Designing a minibinder against cyclic pyranopterin monophosphate synthase

The target is a bacterial cyclic pyranopterin monophosphate synthase, an enzyme of molybdenum cofactor biosynthesis.

Target sequence: MADLTHIGPDGRARMVDISAKADTEREAIATGRIRMAPETLARALSRDTKKGDPLAIAELAGIMGAKRTADLIPLCHPLPLTGLKVEITEAPEGGALRVIATARTTGKTGVEMEALTAVSAACLTLYDMLKAIDKSMVIEGIELLEKSGGASGSYRKPASA

The binder is a helical protein of 74 residues.

Starting sequence: MSARAVMRRFRAGEISPQEAERQLAEVLRSNTGLTPDQRREAEDLLKLQRQAIELDLDEELLQRTFRKVLAGLD

Folding the sequences together gives this model.
């Protein structure tokens, strides 16, 4: 480490403490999708299946999953989430439902795992709700779209796909 | 009081998740007229309410989400 000593107005050297992390607002956005047959997608979007509204149940599962991330990921520690949203929509290209999860916290640790876990749990729940009518569904594309906050800076997924 | 009446009050924000849990448990304990399907539904709802309480889910988020989940329980 370079010498970070500064001379103050009183002529005394002062060390700048660069090792401390401050609490910051941190946000992560993750996405994923589940591909399905056209008739399965139409049934899901009608929100009327024998098991109930699959999108609403998957949203709840994503919220619960985010809260249980430390239980699933051995080296993750529990984080107090200050914001959490799970949105499920028809994918723009068709033939799939798209899940987007946004997680926020104030602290010293990022929330990308919470967002990724929310997406994963929502996708698994969509599969479970619809598997009786579609055995060929594929969960795919679970990835971080962006994160922000913290001293290490931001991330945004490159636009290549 | 029926499970559906409890859930209507919960979805409307008139009772807390803890109060809804208590009333659902009472419906199951005291009501011998439930069909097997109605009993299973009430048991599933009670399980979800208990999980929501255990996870300390945000109450507004929970009410909004459960409103969607339970919209078909007419």
């Amino acid at each position: 480490m370079a010498d970070l000593t500064h001379i103050g107005p009183d002529g005394r050297a002062r060390m700048v403490d660069i090792s401390a992390k401050a609490d910051t607002e941190r946000e992560a956005i993750a996405t994923g999708r589940i591909r399905m047959a056209p008739e399965t997608l139409a049934r899901a979007l009608s929100r009327d299946t024998k098991k109930g509204d699959p999108l609403a149940i998957a949203e709840l599962a994503g919220i619960m999953g985010a809260k249980r991330t430390a239980d699933l990921i051995p080296l993750c520690h529990p984080l107090p989430l200050t914001g959490l949203k799970v949105e499920i929509t028809e994918a723009p290209e068709g033939g799939a439902l798209r899940v987007i999860a946004t997680a926020r916290t104030t602290g010293k640790t990022g929330v990308e795992m919470e967002a990724l876990t929310a997406v994963s749990a929502a996708c698994l729940t969509l599969y479970d709700m619809l598997k009786a009518i579609d055995k060929s569904m594929v969960i795919e594309g679970i990835e971080l779209l962006e994160k922000s906050g913290g001293a290490s800076g931001s991330y945004r997924k490159p636009a290549s796909a | 009081m029926s499970a559906r009446a409890v859930m209507r009050r919960f979805r409307a924000g008139e009772i807390s998740p803890q109060e809804a849990e208590r009333q659902l448990a009472e419906v199951l304990r005291s009501n011998t007229g439930l069909t097997p399907d109605q009993r299973r539904e009430a048991e599933d709802l009670l399980k979800l309410q208990r999980q929501a309480i255990e996870l300390d889910l945000d109450e507004e988020l929970l009410q909004r989400t459960f409103r969607k989940v339970l919209a078909g329980l007419d």

The site is a target helix and the loop before it. Along the helix, Ala56, Ile57, Leu60, Ile63 and Met64 form a nonpolar strip, bordered by Glu59, Lys67 and Arg68. The loop runs from Thr49 to Asp53.

In the starting design, binder residues Leu55, Leu57, Leu61, Thr65 and Val69 cover the strip, while binder Glu54 and Lys68 form salt bridges with target Arg68 and Glu59, respectively. All structures and binding effects here are computed, not measured, and may be mistaken. Each round edits the running best, initially the starting design, and is compared with it.

1. The edits are L61Y and K68E. Binder Leu61 rests on target Ile63, and binder Lys68 touches target Ala56 while pairing with Glu59. The predicted takeaway for this pair is that binding deteriorates, and neither edit is kept. The variant has no reliable placement on the target. Turning a salt bridge into a meeting of negative charges is a plausible cause, although the round does not separate the edits.

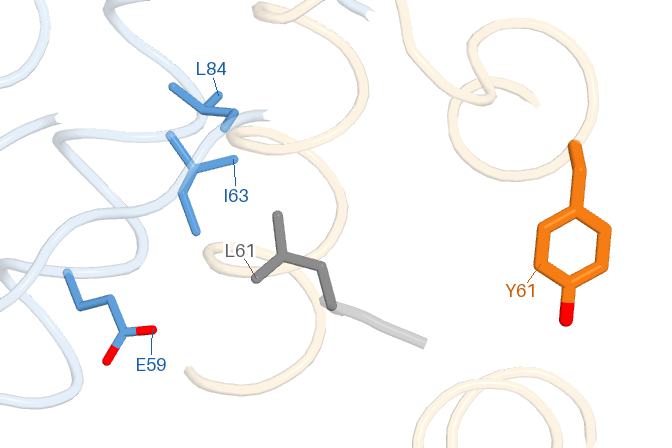
L61Y is laid onto the earlier pose, with the old side chain gray, the new one orange, and target Glu59, Ile63 and Leu84 blue. In every panel, a dashed line is a polar contact in that particular model; the text follows the consensus of the predictions, so the two can differ.

2. This round combines L48M with L61Y. Binder Leu48 grazes target Leu60 and Met64, and binder Leu61 lies against target Ile63. For this variant, the interface is predicted to bind better, and it becomes the running best. Met48 still makes only light contact, whereas Tyr61 keeps the packing and adds a hydrogen bond to target Glu59. Binder Gln51 also settles onto target Met64. Tyrosine may suit the strip's edge by offering both a ring and a hydroxyl, but neither edit can be credited alone.

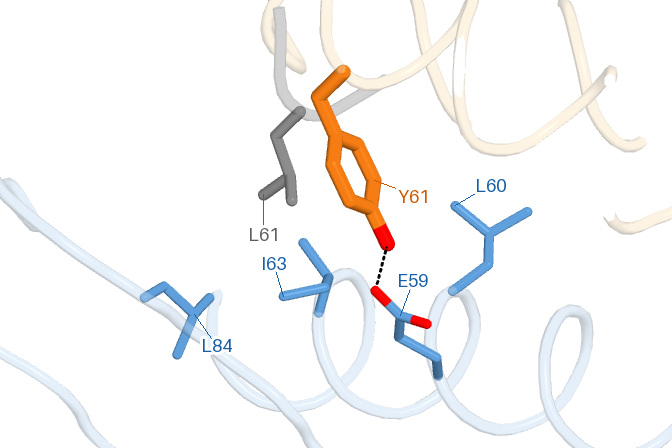
L61Y is shown with target Glu59, Leu60, Ile63 and Leu84.

3. L55K and D56H alter the end of the binder's third helix and the following loop. Leu55 nestles against target Met64, Lys67 and Arg68, while binder Asp56 only brushes that lysine. Once both edits are in the sequence, affinity is expected to be far lower, so they are dropped. No dependable bound structure emerges. Lys55 would put a positive charge beside two basic target residues, which probably hurts, though His56 may contribute.

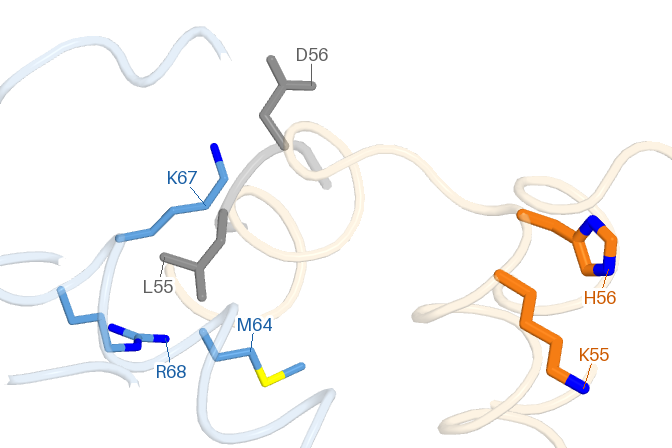
L55K and D56H are laid onto the earlier pose beside target Met64, Lys67 and Arg68.

4. Here L55K is paired with V69S. Binder Leu55 contacts target Met64, Lys67 and Arg68, and binder Val69, in the fourth helix, covers target Ala56 and Ile57. Within the binder, these changes greatly decrease predicted affinity, and both are discarded. The variant cannot be placed with confidence. A likely explanation is that polar side chains now replace nonpolar ones at both ends of the strip.

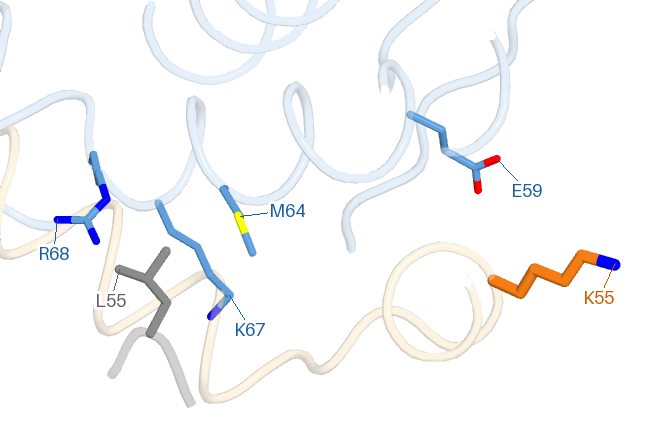
L55K is laid onto the earlier pose near target Glu59, Met64, Lys67 and Arg68.

5. L55H alone replaces the same leucine, which lies against target Met64, Lys67 and Arg68. When it is applied, modelled binding weakens sharply, and Leu55 stays. The new contacts are uncertain, but this time the loss belongs to a single position. Histidine's flat, polar ring is probably a poor substitute for leucine against methionine and the hydrocarbon stems of lysine and arginine.

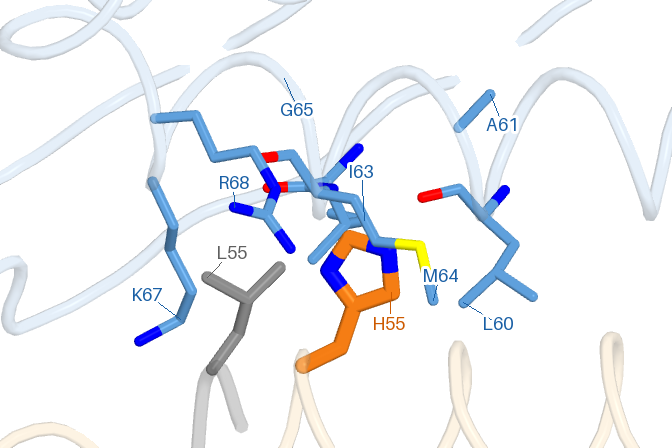
L55H is laid onto the earlier pose among target residues including Met64, Lys67 and Arg68.

6. V69I adds one carbon to the binder side chain that covers target Ala56 and Ile57. The takeaway is that predicted binding improves greatly, and V69I joins the running best. Ile69 retains both contacts, and its backbone forms a hydrogen bond with the backbone of target Asp53. Elsewhere, binder Asp37 gains a salt bridge to target Lys50. The larger side chain may fill the space better and seat the binder more favorably against the target loop.

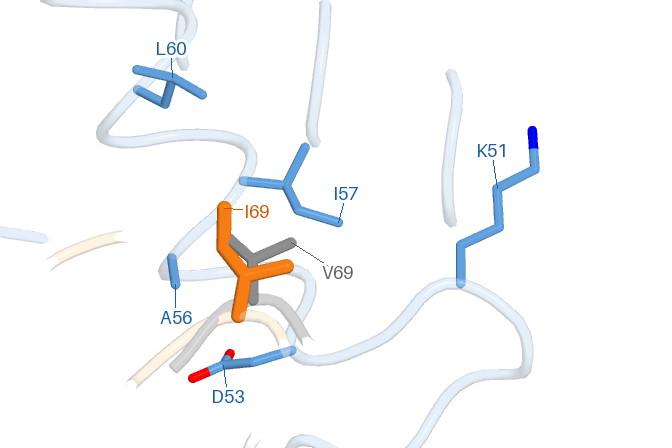
V69I is shown with target Lys51, Asp53, Ala56, Ile57 and Leu60.

7. The edits are Q51I and Y61F. Binder Gln51 leans on target Met64, and binder Tyr61 touches target Ile63 while hydrogen bonding to Glu59. For this variant, the interface is predicted to bind far worse, and the running best stands. No trustworthy complex is obtained. Phenylalanine lacks the hydroxyl, and isoleucine branches close to the helix backbone, so either change could be responsible.

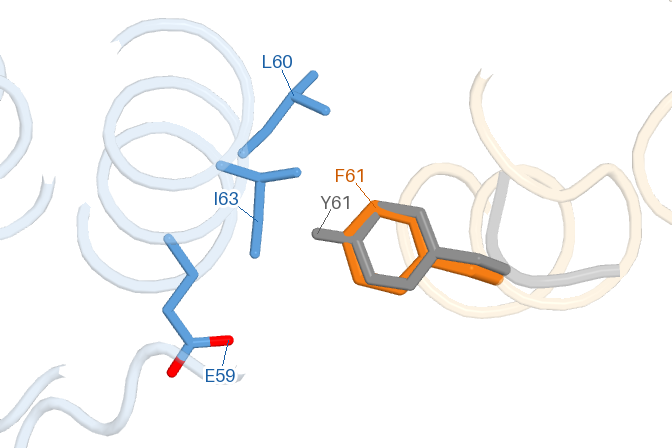
Y61F is shown with target Glu59, Leu60 and Ile63.

8. Q51W and Y61M replace the same residues, the glutamine on target Met64 and the tyrosine on target Glu59 and Ile63. With these edits in the sequence, computed affinity is much lower, and neither is retained. The bound arrangement is unresolved. Tryptophan may be too bulky at position 51, but its effect cannot be separated from the removal of tyrosine.

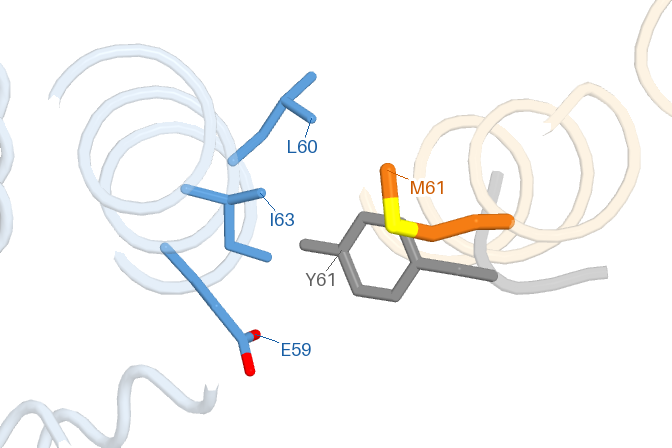
Y61M is shown with target Glu59, Leu60 and Ile63.

9. L62F enlarges a residue in the binder's fourth helix that only skims target Leu60. The change strongly decreases the binder's expected affinity, so Leu62 remains. There is no reliable structure to inspect, but the rigid ring may crowd the interface or disturb the binder's own helices. Light contact does not necessarily mean spare room.

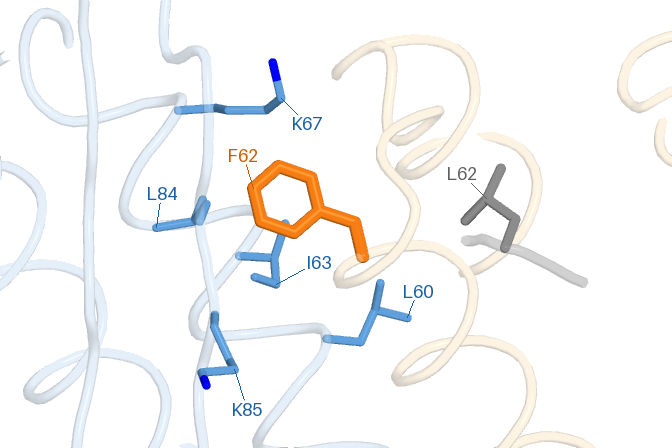
L62F is laid onto the earlier pose near target residues including Leu60, Ile63 and Lys67.

10. Y61R puts arginine in place of the binder tyrosine that hydrogen bonds to target Glu59 and rests on Ile63. When it is applied, binding is predicted to weaken greatly, and Tyr61 is kept. The variant finds no convincing position on the target. Although arginine could in principle pair with the glutamate, its flexible, charged side chain may fit poorly beside the nonpolar strip.

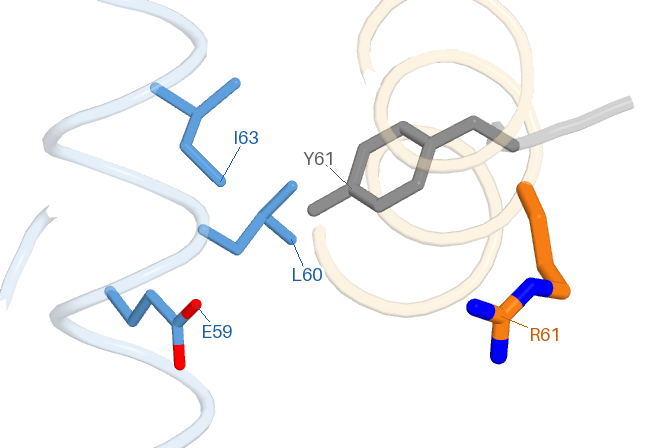
Y61R is shown with target Glu59, Leu60 and Ile63.

11. Q38R and R40E change charges on the binder's third helix. Gln38 has no lasting target contact, and Arg40 sits near the similarly charged target Lys51. The computed takeaway is that binding deteriorates severely, and the pair is set aside. With no dependable pose, contacts cannot explain the result or show which edit causes it.

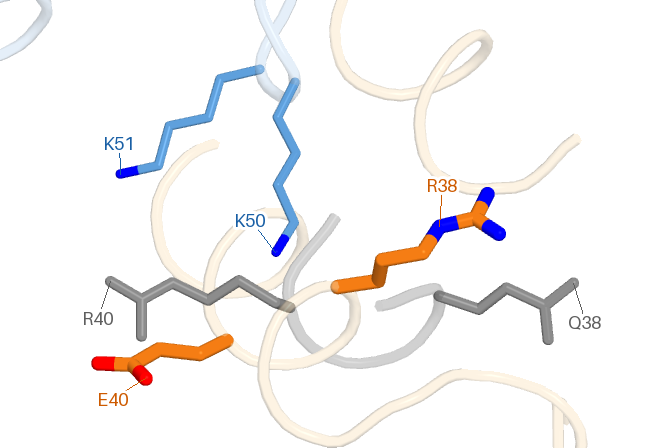
R40E and Q38R are laid onto the earlier pose with target Lys50 and Lys51.

12. The edits are L57Y and K68N. From its loop, binder Leu57 reaches target Ile63, Met64 and Lys67, while binder Lys68 pairs with target Glu59. This variant is expected to bind much worse and is not carried forward. Its placement is uncertain. Tyrosine may overfill the leucine's space, and neutral asparagine cannot preserve the salt bridge, so both edits are suspect.

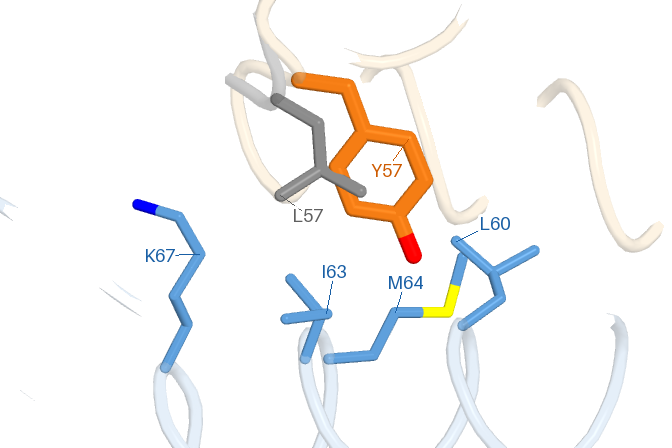
L57Y is laid onto the earlier pose beside target Leu60, Ile63, Met64 and Lys67.

13. R40E alone reverses the charge of the binder arginine near target Lys51. Once it is in the sequence, predicted affinity is higher, and the variant becomes the running best. Glu40 forms a salt bridge with that lysine, so attraction probably replaces repulsion. Binder Tyr61 loses its hydrogen bond to target Glu59 and its close packing on Ile63, suggesting that these contacts are dispensable. The loss in round 11 now points to Q38R, either by itself or in combination.

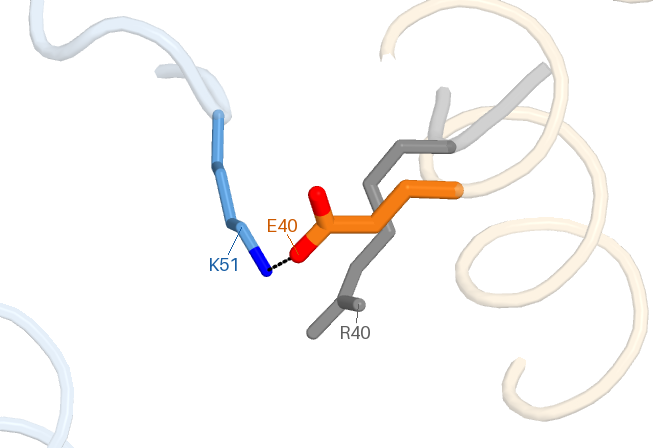
R40E is shown with target Lys51.

14. This round combines L57V and Y61F. Binder Leu57 contacts target Ile63, Met64 and Lys67, while binder Tyr61 now only grazes target Glu59, Leu60 and Ile63. Together the changes decrease modelled affinity, and neither is kept. Phe61 lies closer against those residues, and binder Leu62 and Lys68 gain packing on target Leu60 and Ala56, respectively. However, Val57 no longer reaches target Met64, and binder Ile69 loses its hydrogen bond to target Asp53 and its contact with Ala56. These losses seem to outweigh the gains.

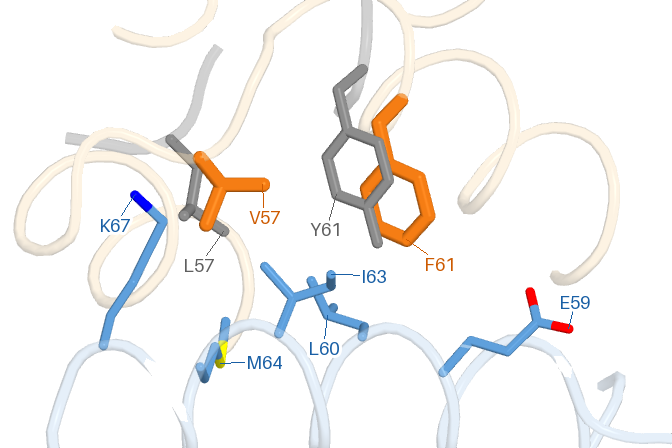
L57V and Y61F are shown with target Glu59, Leu60, Ile63, Met64 and Lys67.

15. M48I replaces a binder methionine in light contact with target Leu60 and Met64. When it is applied, binding is expected to weaken sharply, so Met48 stays. Ile48 touches the same residues just as lightly. Elsewhere, binder Tyr61 and Lys68 gain packing on target Ile63 and Ala56, but binder Ile69 again loses its hold on target Asp53 and Ala56. Branching near the backbone at position 48 may shift the helices enough to disturb that end of the interface.

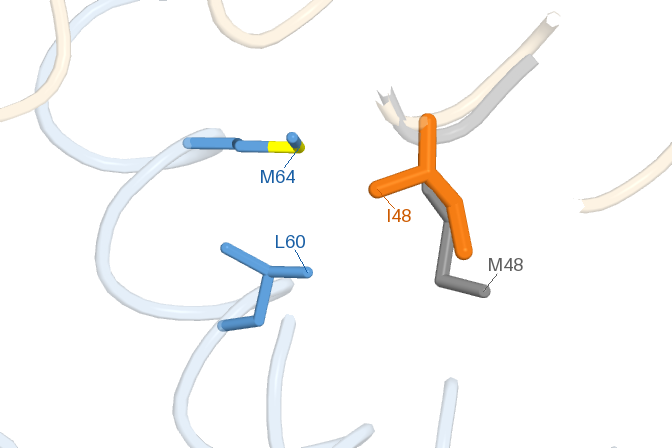
M48I is shown with target Leu60 and Met64.

16. The edits are L57I and I69V. Binder Leu57 rests on target Ile63, Met64 and Lys67, and binder Ile69 engages target Asp53, Ala56 and Ile57. The predicted takeaway is that binding deteriorates greatly, leaving the running best unchanged. The isoleucine at binder position 57 keeps leucine's partners, and binder Tyr61 and Lys68 gain packing, but Val69 holds only target Ile57. Since I69V undoes round 6, it is the likelier cause, though L57I is not tested alone.

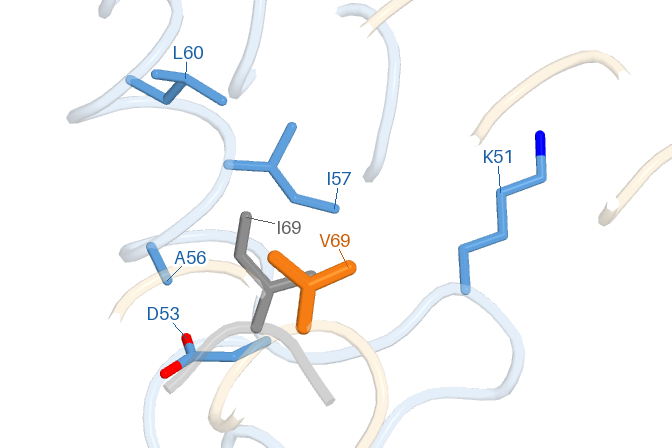
I69V is shown with target Lys51, Asp53, Ala56, Ile57 and Leu60.

17. A52Q lengthens a residue in the binder's third helix that just reaches target Met64. For this variant, the interface is computed to bind far worse, and Ala52 is retained. No reliable complex results. The alanine may occupy a tight space that cannot accept a longer, polar side chain.

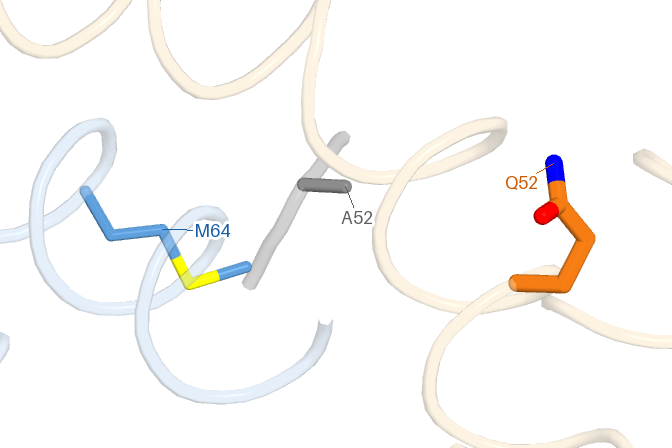
A52Q is laid onto the earlier pose beside target Met64.

18. L55Y puts an aromatic ring where the binder leucine meets target Met64, Lys67 and Arg68. With it in the sequence, affinity is predicted to be far lower, and the edit is dropped. The new contacts cannot be assigned with confidence. Taken with the lysine and histidine variants, the result suggests that this position needs a compact, nonpolar side chain.

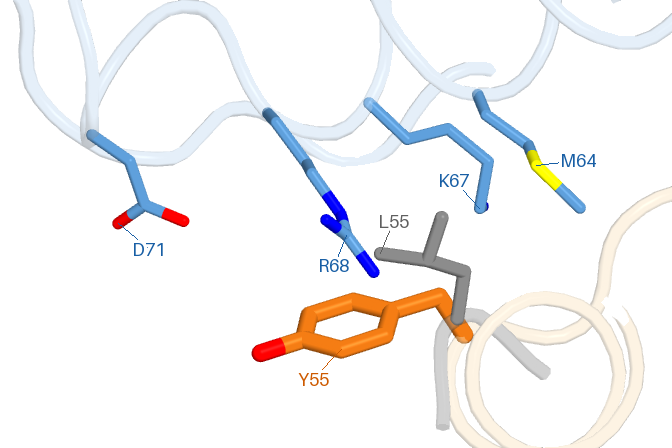
L55Y is laid onto the earlier pose near target Met64, Lys67, Arg68 and Asp71.

The best design overall comes from round 13 and carries R40E, L48M, L61Y and V69I. It is predicted to bind far better than the start, and its interface is modelled with confidence.

Final sequence: MSARAVMRRFRAGEISPQEAERQLAEVLRSNTGLTPDQREEAEDLLKMQRQAIELDLDEEYLQRTFRKILAGLD

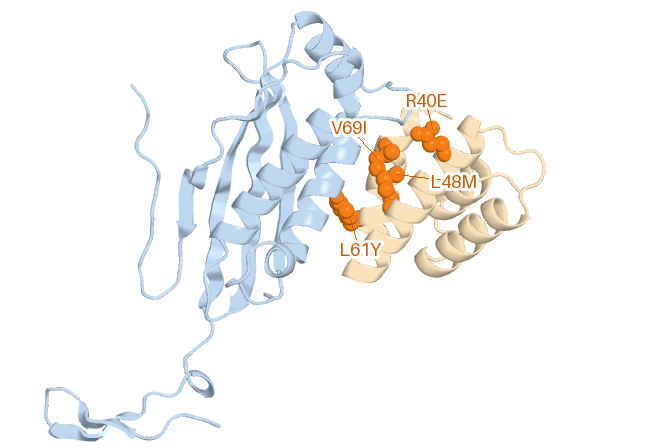
The final complex shows the target in pale blue and the binder in pale orange, with side chains that differ from the start as orange spheres.

For this target, the predictions favor well-fitted aliphatic side chains at both ends of the nonpolar strip. At one end, binder Leu55 and Leu57 cover target Met64 and its neighbors, supported by binder Gln51. At the other, binder Ile69 covers target Ala56 and Ile57 and makes a backbone hydrogen bond to Asp53, while binder Leu73 rests on target Gly52. Around these, the predictions favor complementary charges: binder Asp37 faces target Lys50, binder Glu40 and Asp44 face target Lys51, binder Glu54 faces target Arg68, and binder Lys68 faces target Glu59. Binder Met48 and Tyr61 are favored as a pair.

In the binder, the predictions argue against polar or aromatic residues at position 55, anything smaller than isoleucine at 69, isoleucine at 48, and arginine at 40 or 61. They also discourage glutamine at 52 and phenylalanine at 62, where added bulk appears costly even though the original side chains scarcely meet the target.